Target, a MaoC-like domain-containing protein from Kurthia: MEWLITRQKVQAFSALSGDDNALHHDATFAQQLGFEQPIAHGMLLMALAEGAWQQHYKVCPTTMRCQFVYPVPIPSVITVRLTKKEIHAYNAEQLVLHVVFEEE
Starting binder, a 72-residue minibinder: MEFPTITIEIRREPDPDRPGHARYTFFDEDGEELAEPVSIPVDASDLEKAKAFRRAIREAFRKLGGVAAAYI

The two are predicted to dock like this:
């Protein structure tokens, strides 16, 4: 499974959420903080993880424990691996998000 | 630059006061409540859920400052 983190998707989330922090769209600002590119919102990744779980298992989780490990540059293709009760999301070989789920 | 690992626990349950909604509660690494619970339609899109999640916890992360506050 893959997540396509596109400029368009991030821009839509910024507009919808009202979170237009320059980190998510301004390369110069991102570079001042030590990133080569703008980065995706953590909350967007968390919602994608819940959606991926629901799509795969056809049930909603009762608990998600999300660890945001490394920033996701825009654009990126994120490889998502579901194993038992966990999601591991990677940008290439770099782990960016780890989620542990519980179900009823 | 060093990226801090950020941990958020989210608990989901059917909203007893709003049929067709799920209620989400947010906790930090230590199990302390980060924000007021939010009620979201069960058929909300991923973007709509992300908006609601961000609105719920943005104040809690305001105090972190720097990359963590901007990232979330």
């Amino acid at each position: 499974m893959e997540w396509l983190i596109t400029r368009q998707k991030v821009q839509a989330f910024s507009a919808l959420s009202g979170d237009d922090n320059a980190l998510h769209h301004d390369a110069t600002f991102a570079q001042q903080l030590g990133f080569e590119q703008p980065i995706a919102h953590g909350m967007l990744l968390m919602a994608l993880a819940e959606g991926a779980w629901q799509q795969h298992y056809k049930v909603c989780p009762t608990t998600m424990r999300c660890q945001f490990v490394y920033p996701v540059p825009i654009p990126s293709v994120i490889t998502v691996r579901l194993t038992k009760k966990e999601i591991h999301a990677y940008n290439a070989e770099q782990l960016v998000l780890h989620v542990v789920f519980e179900e009823e | 630059m060093e990226f801090p690992t950020i941990t958020i626990e989210i608990r989901r349950e059917p909203d007893p006061d709003r049929p067709g909604h799920a209620r989400y509660t947010f906790f930090d690494e230590d199990g302390e409540e980060l924000a007021e619970p939010v009620s979201i339609p069960v058929d909300a899109s991923d973007l709509e859920k992300a908006k609601a999640f961000r609105r719920a916890i943005r104040e809690a992360f305001r105090k972190l400052g720097g990359v963590a506050a901007a990232y979330i």

The site on the target had three parts. One strand, Thr62 to Phe68, ran beside strand 1 of the binder, and the two were joined by backbone hydrogen bonds. Helices supplied an oily surface that included Phe13, Met43 and Met46, with the acidic Glu50 close by. Loops around Phe35 and from Val69 to Pro71 completed it. The binder covered this surface with strand 1, helix 1 and the C-terminal helix 2.

Structures and verdicts alike came from computation; nothing here was measured in a laboratory. Each candidate was judged against the baseline, meaning the best design so far, which at first was the starting binder.

## E9D + I72V

The first candidate combined E9D, in strand 1, with I72V, at the binder's last residue. The pair was predicted to be neutral, and the baseline stayed as it was. Binder Glu9 had rested against target Thr63, whereas Asp9 formed a salt bridge with target Arg65. Ile72 had packed against target Met43 and Phe68, but Val72 made only glancing contacts. The new charge pairing may have offset the smaller oily contact.

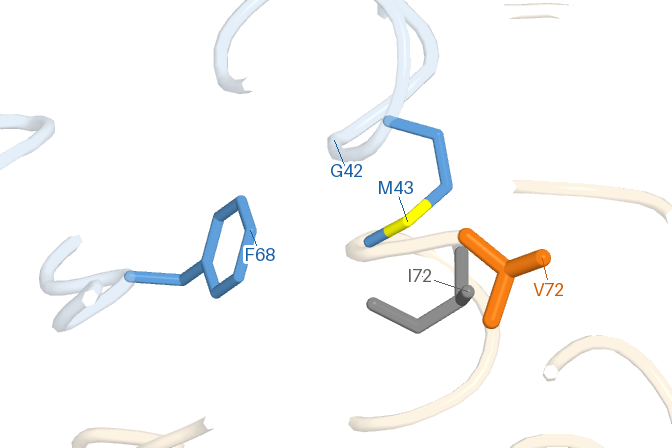
I72V in close-up, with the old side chain in gray, the new one in orange and target residues Gly42, Met43 and Phe68 in blue. Only one of the repeated predictions is pictured each time, with dashes for its possible hydrogen bonds; the text counts only contacts that most of the models share.

## E9N + K49R

This candidate placed E9N in strand 1 and K49R in helix 1. It ranked better and became the baseline. Asn9 made a hydrogen bond to target Arg65. Lys49 had held a salt bridge with target Glu50; Arg49 kept it and added a hydrogen bond to the backbone of target Ala47. Arginine can make several polar contacts at once, which probably helped, although the two substitutions were not separated.

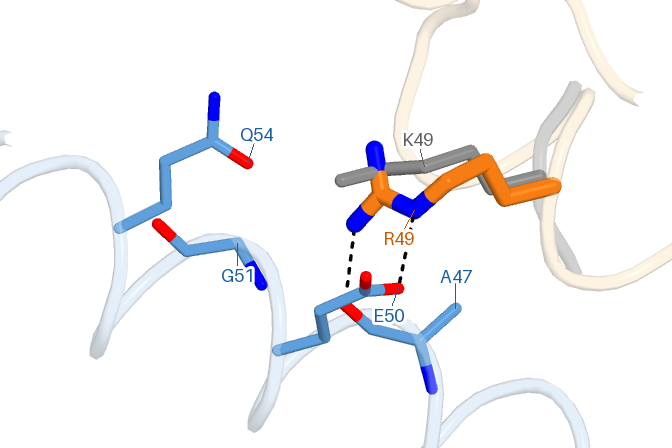
K49R beside target residues Ala47, Glu50, Gly51 and Gln54.

## I10V + V67I

Next came I10V, in strand 1, with V67I, in helix 2. Together they were predicted to stabilize the complex, and the baseline moved to this design. Val10 still touched target Met46 and Met64 and kept its backbone hydrogen bond with Met64. Ile67 still lay against target Phe35. Binder Ala50 gained a contact with target Leu44, but the contacts at the two changed positions were the same as before and don't explain the gain.

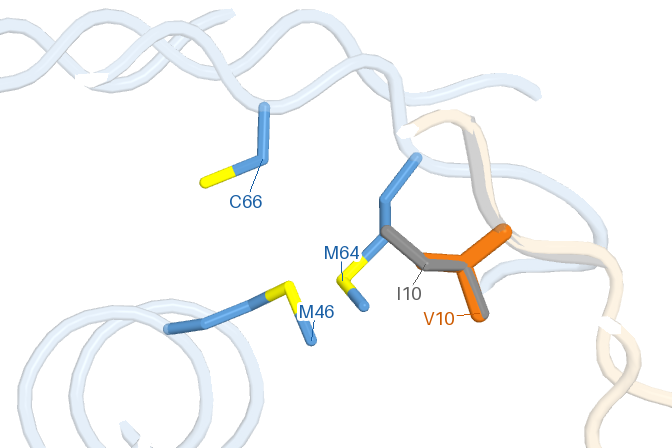
I10V beside target residues Met46, Met64 and Cys66.

## M1R + I57L

This candidate changed the binder's first residue with M1R and helix 1 with I57L. It was predicted to bind better and was carried forward as the baseline. Met1 had packed against target Leu33, while Arg1 only brushed target Tyr70. Leu57 stayed on target Met43, as Ile57 had, and binder Phe61 now reached Met43 too. Leucine's different shape may have suited this oily patch, but the contacts don't settle which substitution mattered.

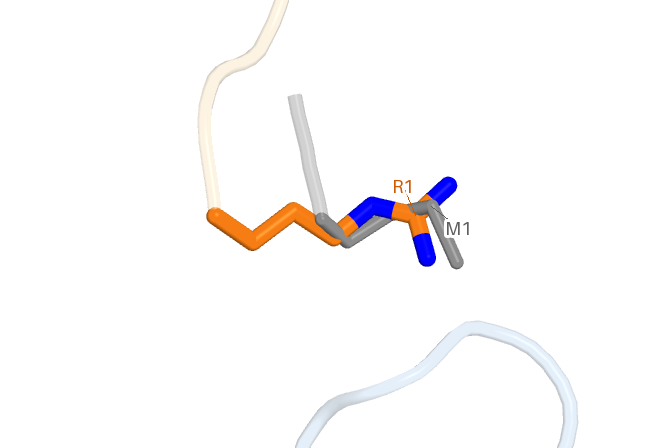
M1R, with the old binder laid onto the new pose and no target residue close enough to be drawn.

## L57R + F61I

Both substitutions, L57R and F61I, fell in helix 1. The candidate ranked worse, so the baseline held. Arg57 gained a hydrogen bond to target His24 and still touched Met43. Phe61 had packed against target Met43 and Phe68, and Ile61 kept no lasting contact with the target. Losing that aromatic surface may have cost more than the new polar contact returned.

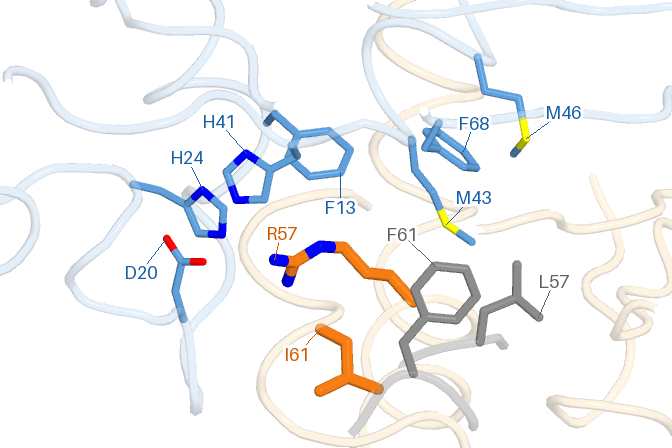
L57R and F61I among target residues Phe13, Asp20, His24, His41, Met43, Met46 and Phe68.

## V10I + R54H

Here V10I, in strand 1, was joined by R54H, in helix 1. A predicted loss followed, and the baseline was unchanged. Ile10 kept the contacts of Val10 with target Met64. Arg54 had formed a salt bridge with target Asp19; His54 made a hydrogen bond to it instead. Histidine carries less positive charge than arginine near neutral pH, which may have weakened the pairing.

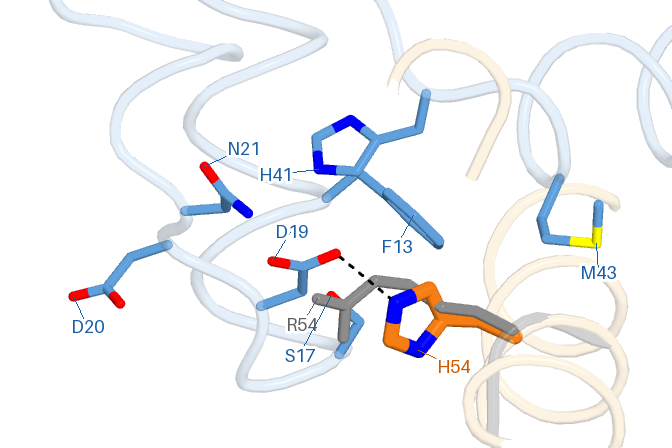
R54H among target residues Phe13, Ser17, Asp19, Asp20, Asn21, His41 and Met43.

## F53A + R62A

Two side chains of helix 1 were cut back in this candidate, by F53A and R62A. The result was predicted to be neutral, and the baseline remained. Phe53 had packed against target Met43, Met46 and Ala47, while Ala53 only grazed the two methionines. Residue 62 had no lasting contact with the target before or after. Why the loss of Phe53's contacts cost so little is not clear from the model.

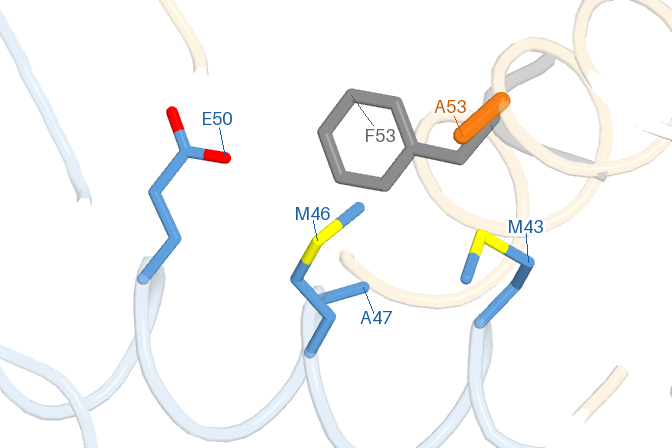
F53A beside target residues Met43, Met46, Ala47 and Glu50.

## K51Q + Y71S

K51Q, in helix 1, was paired with Y71S, in helix 2. This candidate was predicted to destabilize the complex, so the baseline stood. Gln51 kept the hydrogen bond to the backbone of target Leu16. Tyr71 had covered target Gly42 and Phe68; Ser71 touched Ile39 instead, and its backbone hydrogen bond moved from Met43 to Gly42. Serine is probably too small to replace the aromatic ring.

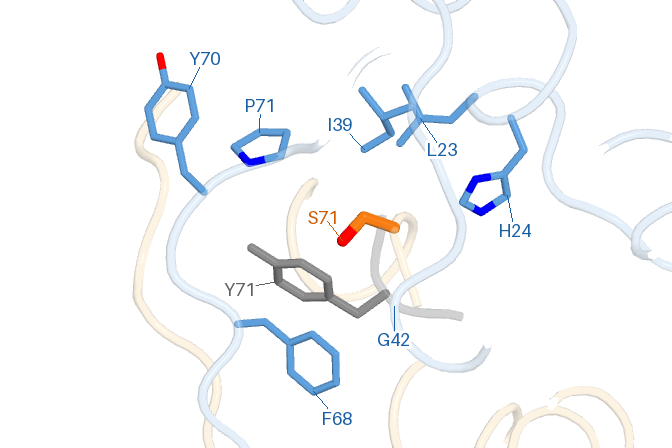
Y71S among target residues Leu23, His24, Ile39, Gly42, Phe68, Tyr70 and Pro71.

## D46N + Y71K

This candidate carried D46N, at the start of helix 1, and Y71K, in helix 2. It ranked far worse, and the baseline was kept. Asp46 had packed against target Leu48, while Asn46 made only light contacts. Lys71 lost every lasting contact with the target. Binder Arg12 and Tyr24 also lost their polar contacts with target Glu50. A charged, non-aromatic side chain was probably a poor match for the oily surface under Tyr71.

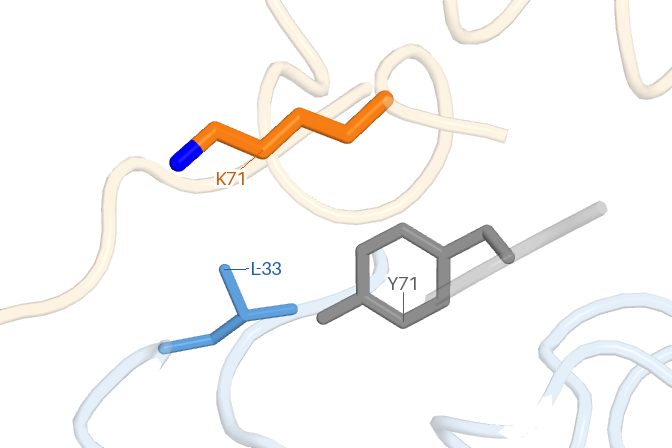
Y71K, with the old binder laid onto the new pose and target residue Leu33 drawn.

## R1Y + T5S

The binder's leading loop took both substitutions, R1Y and T5S. The candidate was predicted to bind worse, leaving the baseline in place. Tyr1 gained contacts with target Gly34, Phe35 and Pro71 and a hydrogen bond to Tyr70. Ser5 lost Thr5's contact with target Gln67, and binder Tyr71 lost its backbone hydrogen bond with Met43. Those losses may have outweighed the gains around residue 1.

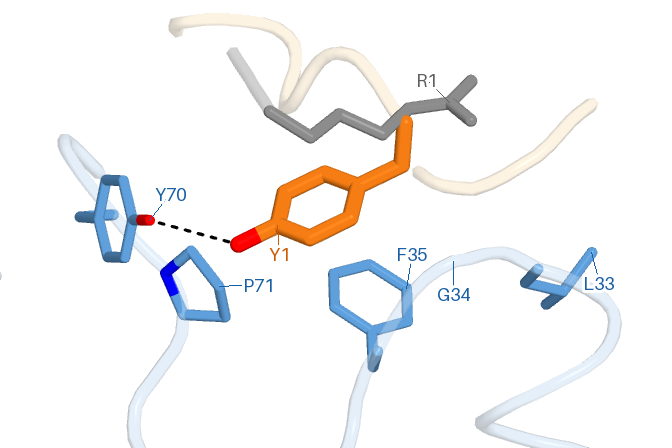
R1Y, with the old binder laid onto the new pose, among target residues Leu33, Gly34, Phe35, Tyr70 and Pro71.

## I6M + R12A

I6M and R12A changed the two ends of the pairing strand. The predicted loss was large, and the baseline did not move. Met6 kept its contacts with target Phe68, including the backbone hydrogen bonds. Ala12 kept its backbone hydrogen bond with target Thr62 but gave up Arg12's salt bridge with Glu50 and its contact with Cys60. Losing the charged side chain is the likelier cause, though the two were not tested apart.

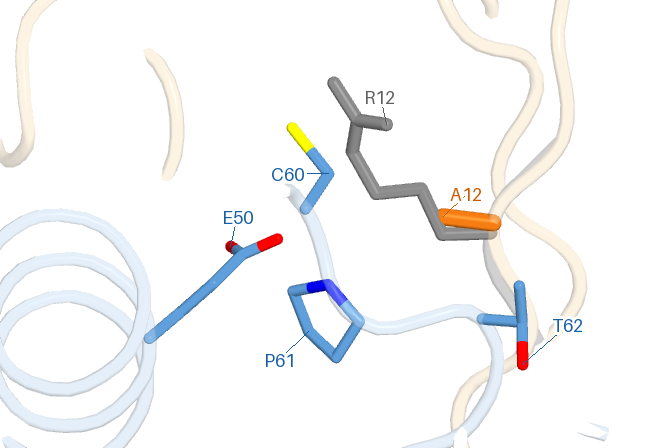
R12A beside target residues Glu50, Cys60, Pro61 and Thr62.

## R1F + F3M

The leading loop changed again, through R1F and F3M. This candidate ranked worse, and the baseline was retained. Phe1 packed against target Phe35. Met3 stayed on target Phe35 and Pro71 but lost Phe3's contact with Tyr70. Replacing an aromatic ring among aromatic neighbors may have hurt, but the backbone hydrogen bond between binder Tyr71 and target Met43 vanished as well.

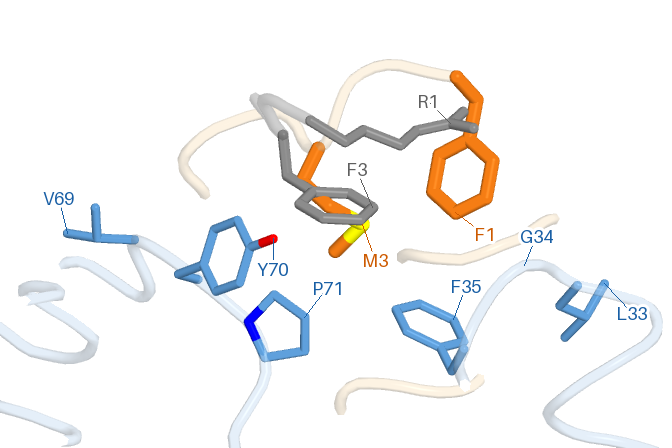
F3M and R1F among target residues Leu33, Gly34, Phe35, Val69, Tyr70 and Pro71.

## E48L + R49K

Neighboring residues of helix 1 changed here, through E48L and R49K. The pair was predicted to be deleterious, so the baseline stayed. Leu48 gained contacts with target Phe13 and Ala47. Lys49, however, lost all of Arg49's lasting contacts: the salt bridge with Glu50 and the hydrogen bond to the backbone of Ala47. Binder Arg12 lost its own salt bridge with Glu50. The added oily contact apparently did not make up for the lost polar ones.

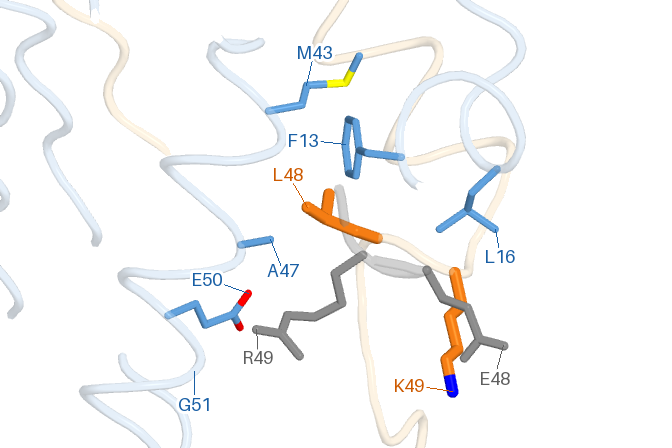
E48L and R49K among target residues Phe13, Leu16, Met43, Ala47, Glu50 and Gly51.

## Y71Q + I72Y

The last two residues of the binder changed together, as Y71Q and I72Y. This candidate ranked far worse than the baseline, which was kept. Gln71 only brushed target Gly42, without Tyr71's contact with Phe68 or its backbone hydrogen bond with Met43. Tyr72 touched several target residues lightly but lost Ile72's backbone hydrogen bond to His24. Glutamine is polar and lacks a ring, so it probably could not cover Phe68.

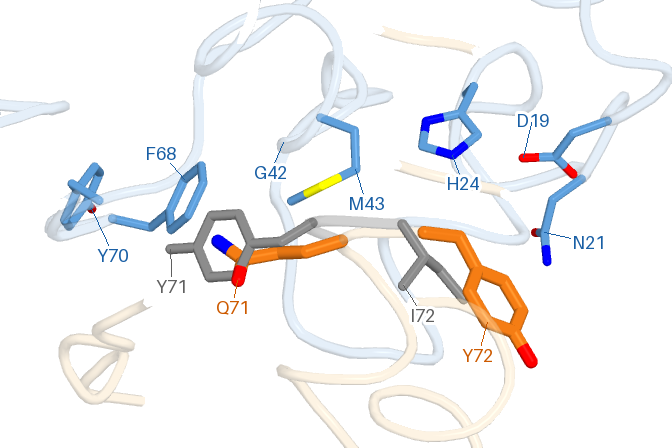
Y71Q and I72Y among target residues Asp19, Asn21, His24, Gly42, Met43, Phe68 and Tyr70.

## V10I + F53Y

V10I, in strand 1, returned in this candidate, now beside F53Y, in helix 1. It was predicted to be beneficial and became the baseline. Tyr53 kept Phe53's contacts with target Met43, Met46 and Ala47 and added a hydrogen bond to Glu50. Ile10 touched Met46 as well as Met64. Tyrosine could serve both the oily surface and its acidic neighbor, a plausible source of the gain, although Ile10 may have contributed.

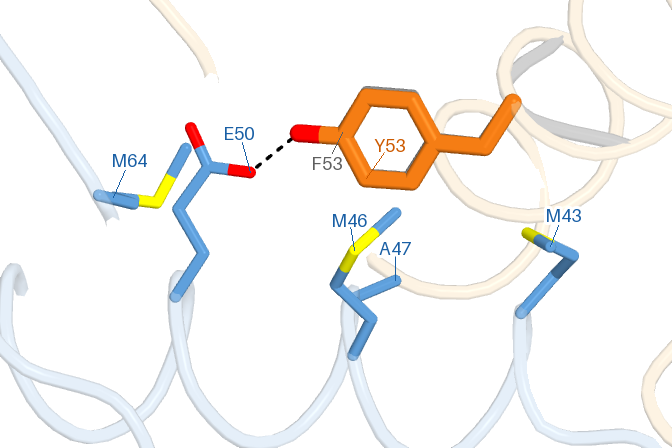
F53Y among target residues Met43, Met46, Ala47, Glu50 and Met64.

## L57G + A70G

Glycine entered both helices, through L57G and A70G. The complex was predicted to be strongly destabilized, and the baseline held. Leu57 had packed against target Met43, which Gly57 barely reached. Residue 70 made light contacts with target Leu23, His24 and Ile39 before and after. The missing leucine side chain probably mattered, but contacts with target Tyr70 and Gln67 were also lost elsewhere.

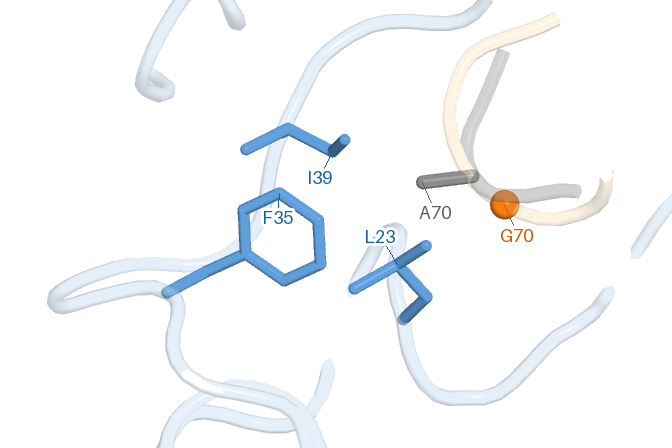
A70G beside target residues Leu23, Phe35 and Ile39.

## F61K + A70T

F61K, in helix 1, came with A70T, in helix 2. The predicted loss was again large, and the baseline was unchanged. Lys61 formed a salt bridge with target Asp19 but gave up Phe61's packing against Met43 and Phe68. Thr70 still made only light contacts. One new charge pair probably could not repay the lost aromatic contact, though the larger, more polar Thr70 may also have hurt.

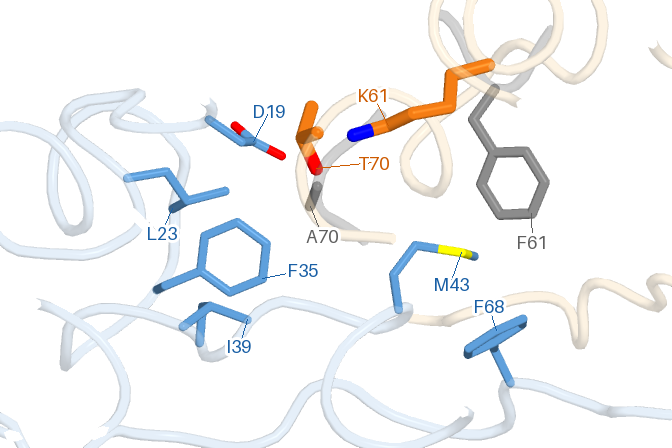
A70T and F61K among target residues Asp19, Leu23, Phe35, Ile39, Met43 and Phe68.

## R12K + A50I

This candidate joined R12K, in strand 1, to A50I, in helix 1. It ranked far worse, and the baseline stayed. Lys12 kept the backbone hydrogen bond with target Thr62 but lost Arg12's contacts with Cys60 and Pro61. Ile50 exchanged target Leu44 for Ala47. Lysine kept the positive charge, so charge alone may not be enough at position 12, but the bulkier Ile50 could also be to blame.

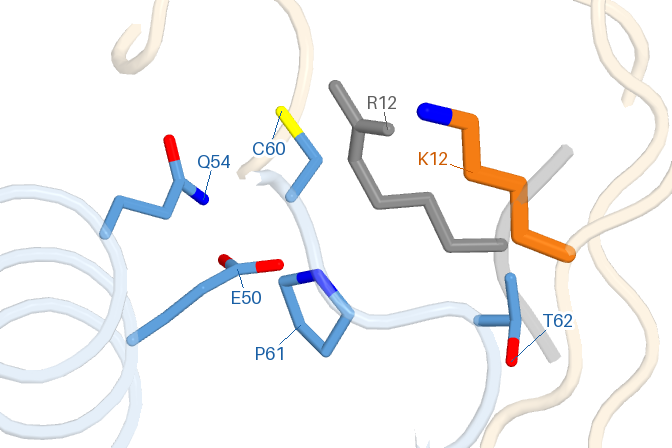
R12K beside target residues Glu50, Gln54, Cys60, Pro61 and Thr62.

## What this target wants from a binder

The best design overall was the one that introduced V10I + F53Y, predicted to bind far better than the starting binder: REFPTITINIRREPDPDRPGHARYTFFDEDGEELAEPVSIPVDASDLERAKAYRRALREAFRKLGGIAAAYI

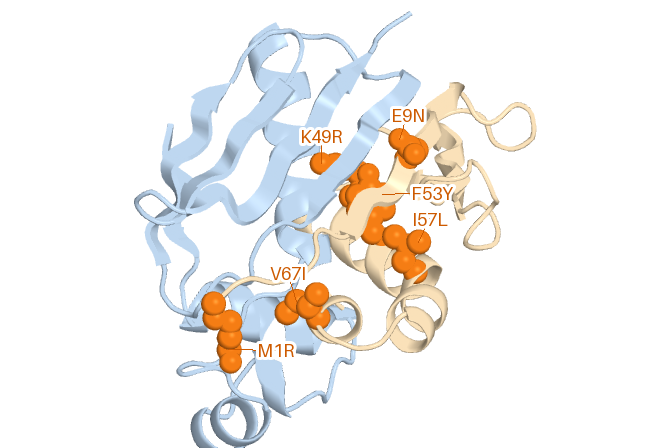
The whole final complex, with the target in pale blue, the binder in pale orange and the side chains that differ from the start as orange spheres.

The predictions favored a binder strand paired with target Thr62 to Phe68, with oily side chains at positions 6, 8 and 10. Valine and isoleucine each appeared at position 10 in candidates that ranked better, so neither is clearly preferred. Position 12 favored arginine: alanine and lysine both came with large predicted losses, each beside a second substitution.

On helix 1, position 49 favored arginine, which reached target Glu50 and the backbone of Ala47. Position 53 tolerated alanine, but tyrosine, oily and polar at once, arrived with a gain. Position 54 favored arginine facing target Asp19. Positions 57 and 61 favored leucine and phenylalanine over target Met43; arginine or glycine at 57, and isoleucine or lysine at 61, all appeared in candidates that ranked worse.

On helix 2, position 71 gave the most consistent signal. Serine, lysine and glutamine each came with a predicted loss, so tyrosine should stay. Alanine at position 70 is also the safer choice, since glycine and threonine both appeared in poor candidates. In the leading loop, the predictions favored Arg1, Phe3 and Thr5, though their effects were never separated.

The predictions therefore advise against trading oily or aromatic contacts for a lone charge, and against shortening the arginines that face the target's acidic residues. Because the substitutions were made in pairs, each of these lessons would be firmer after testing them one at a time.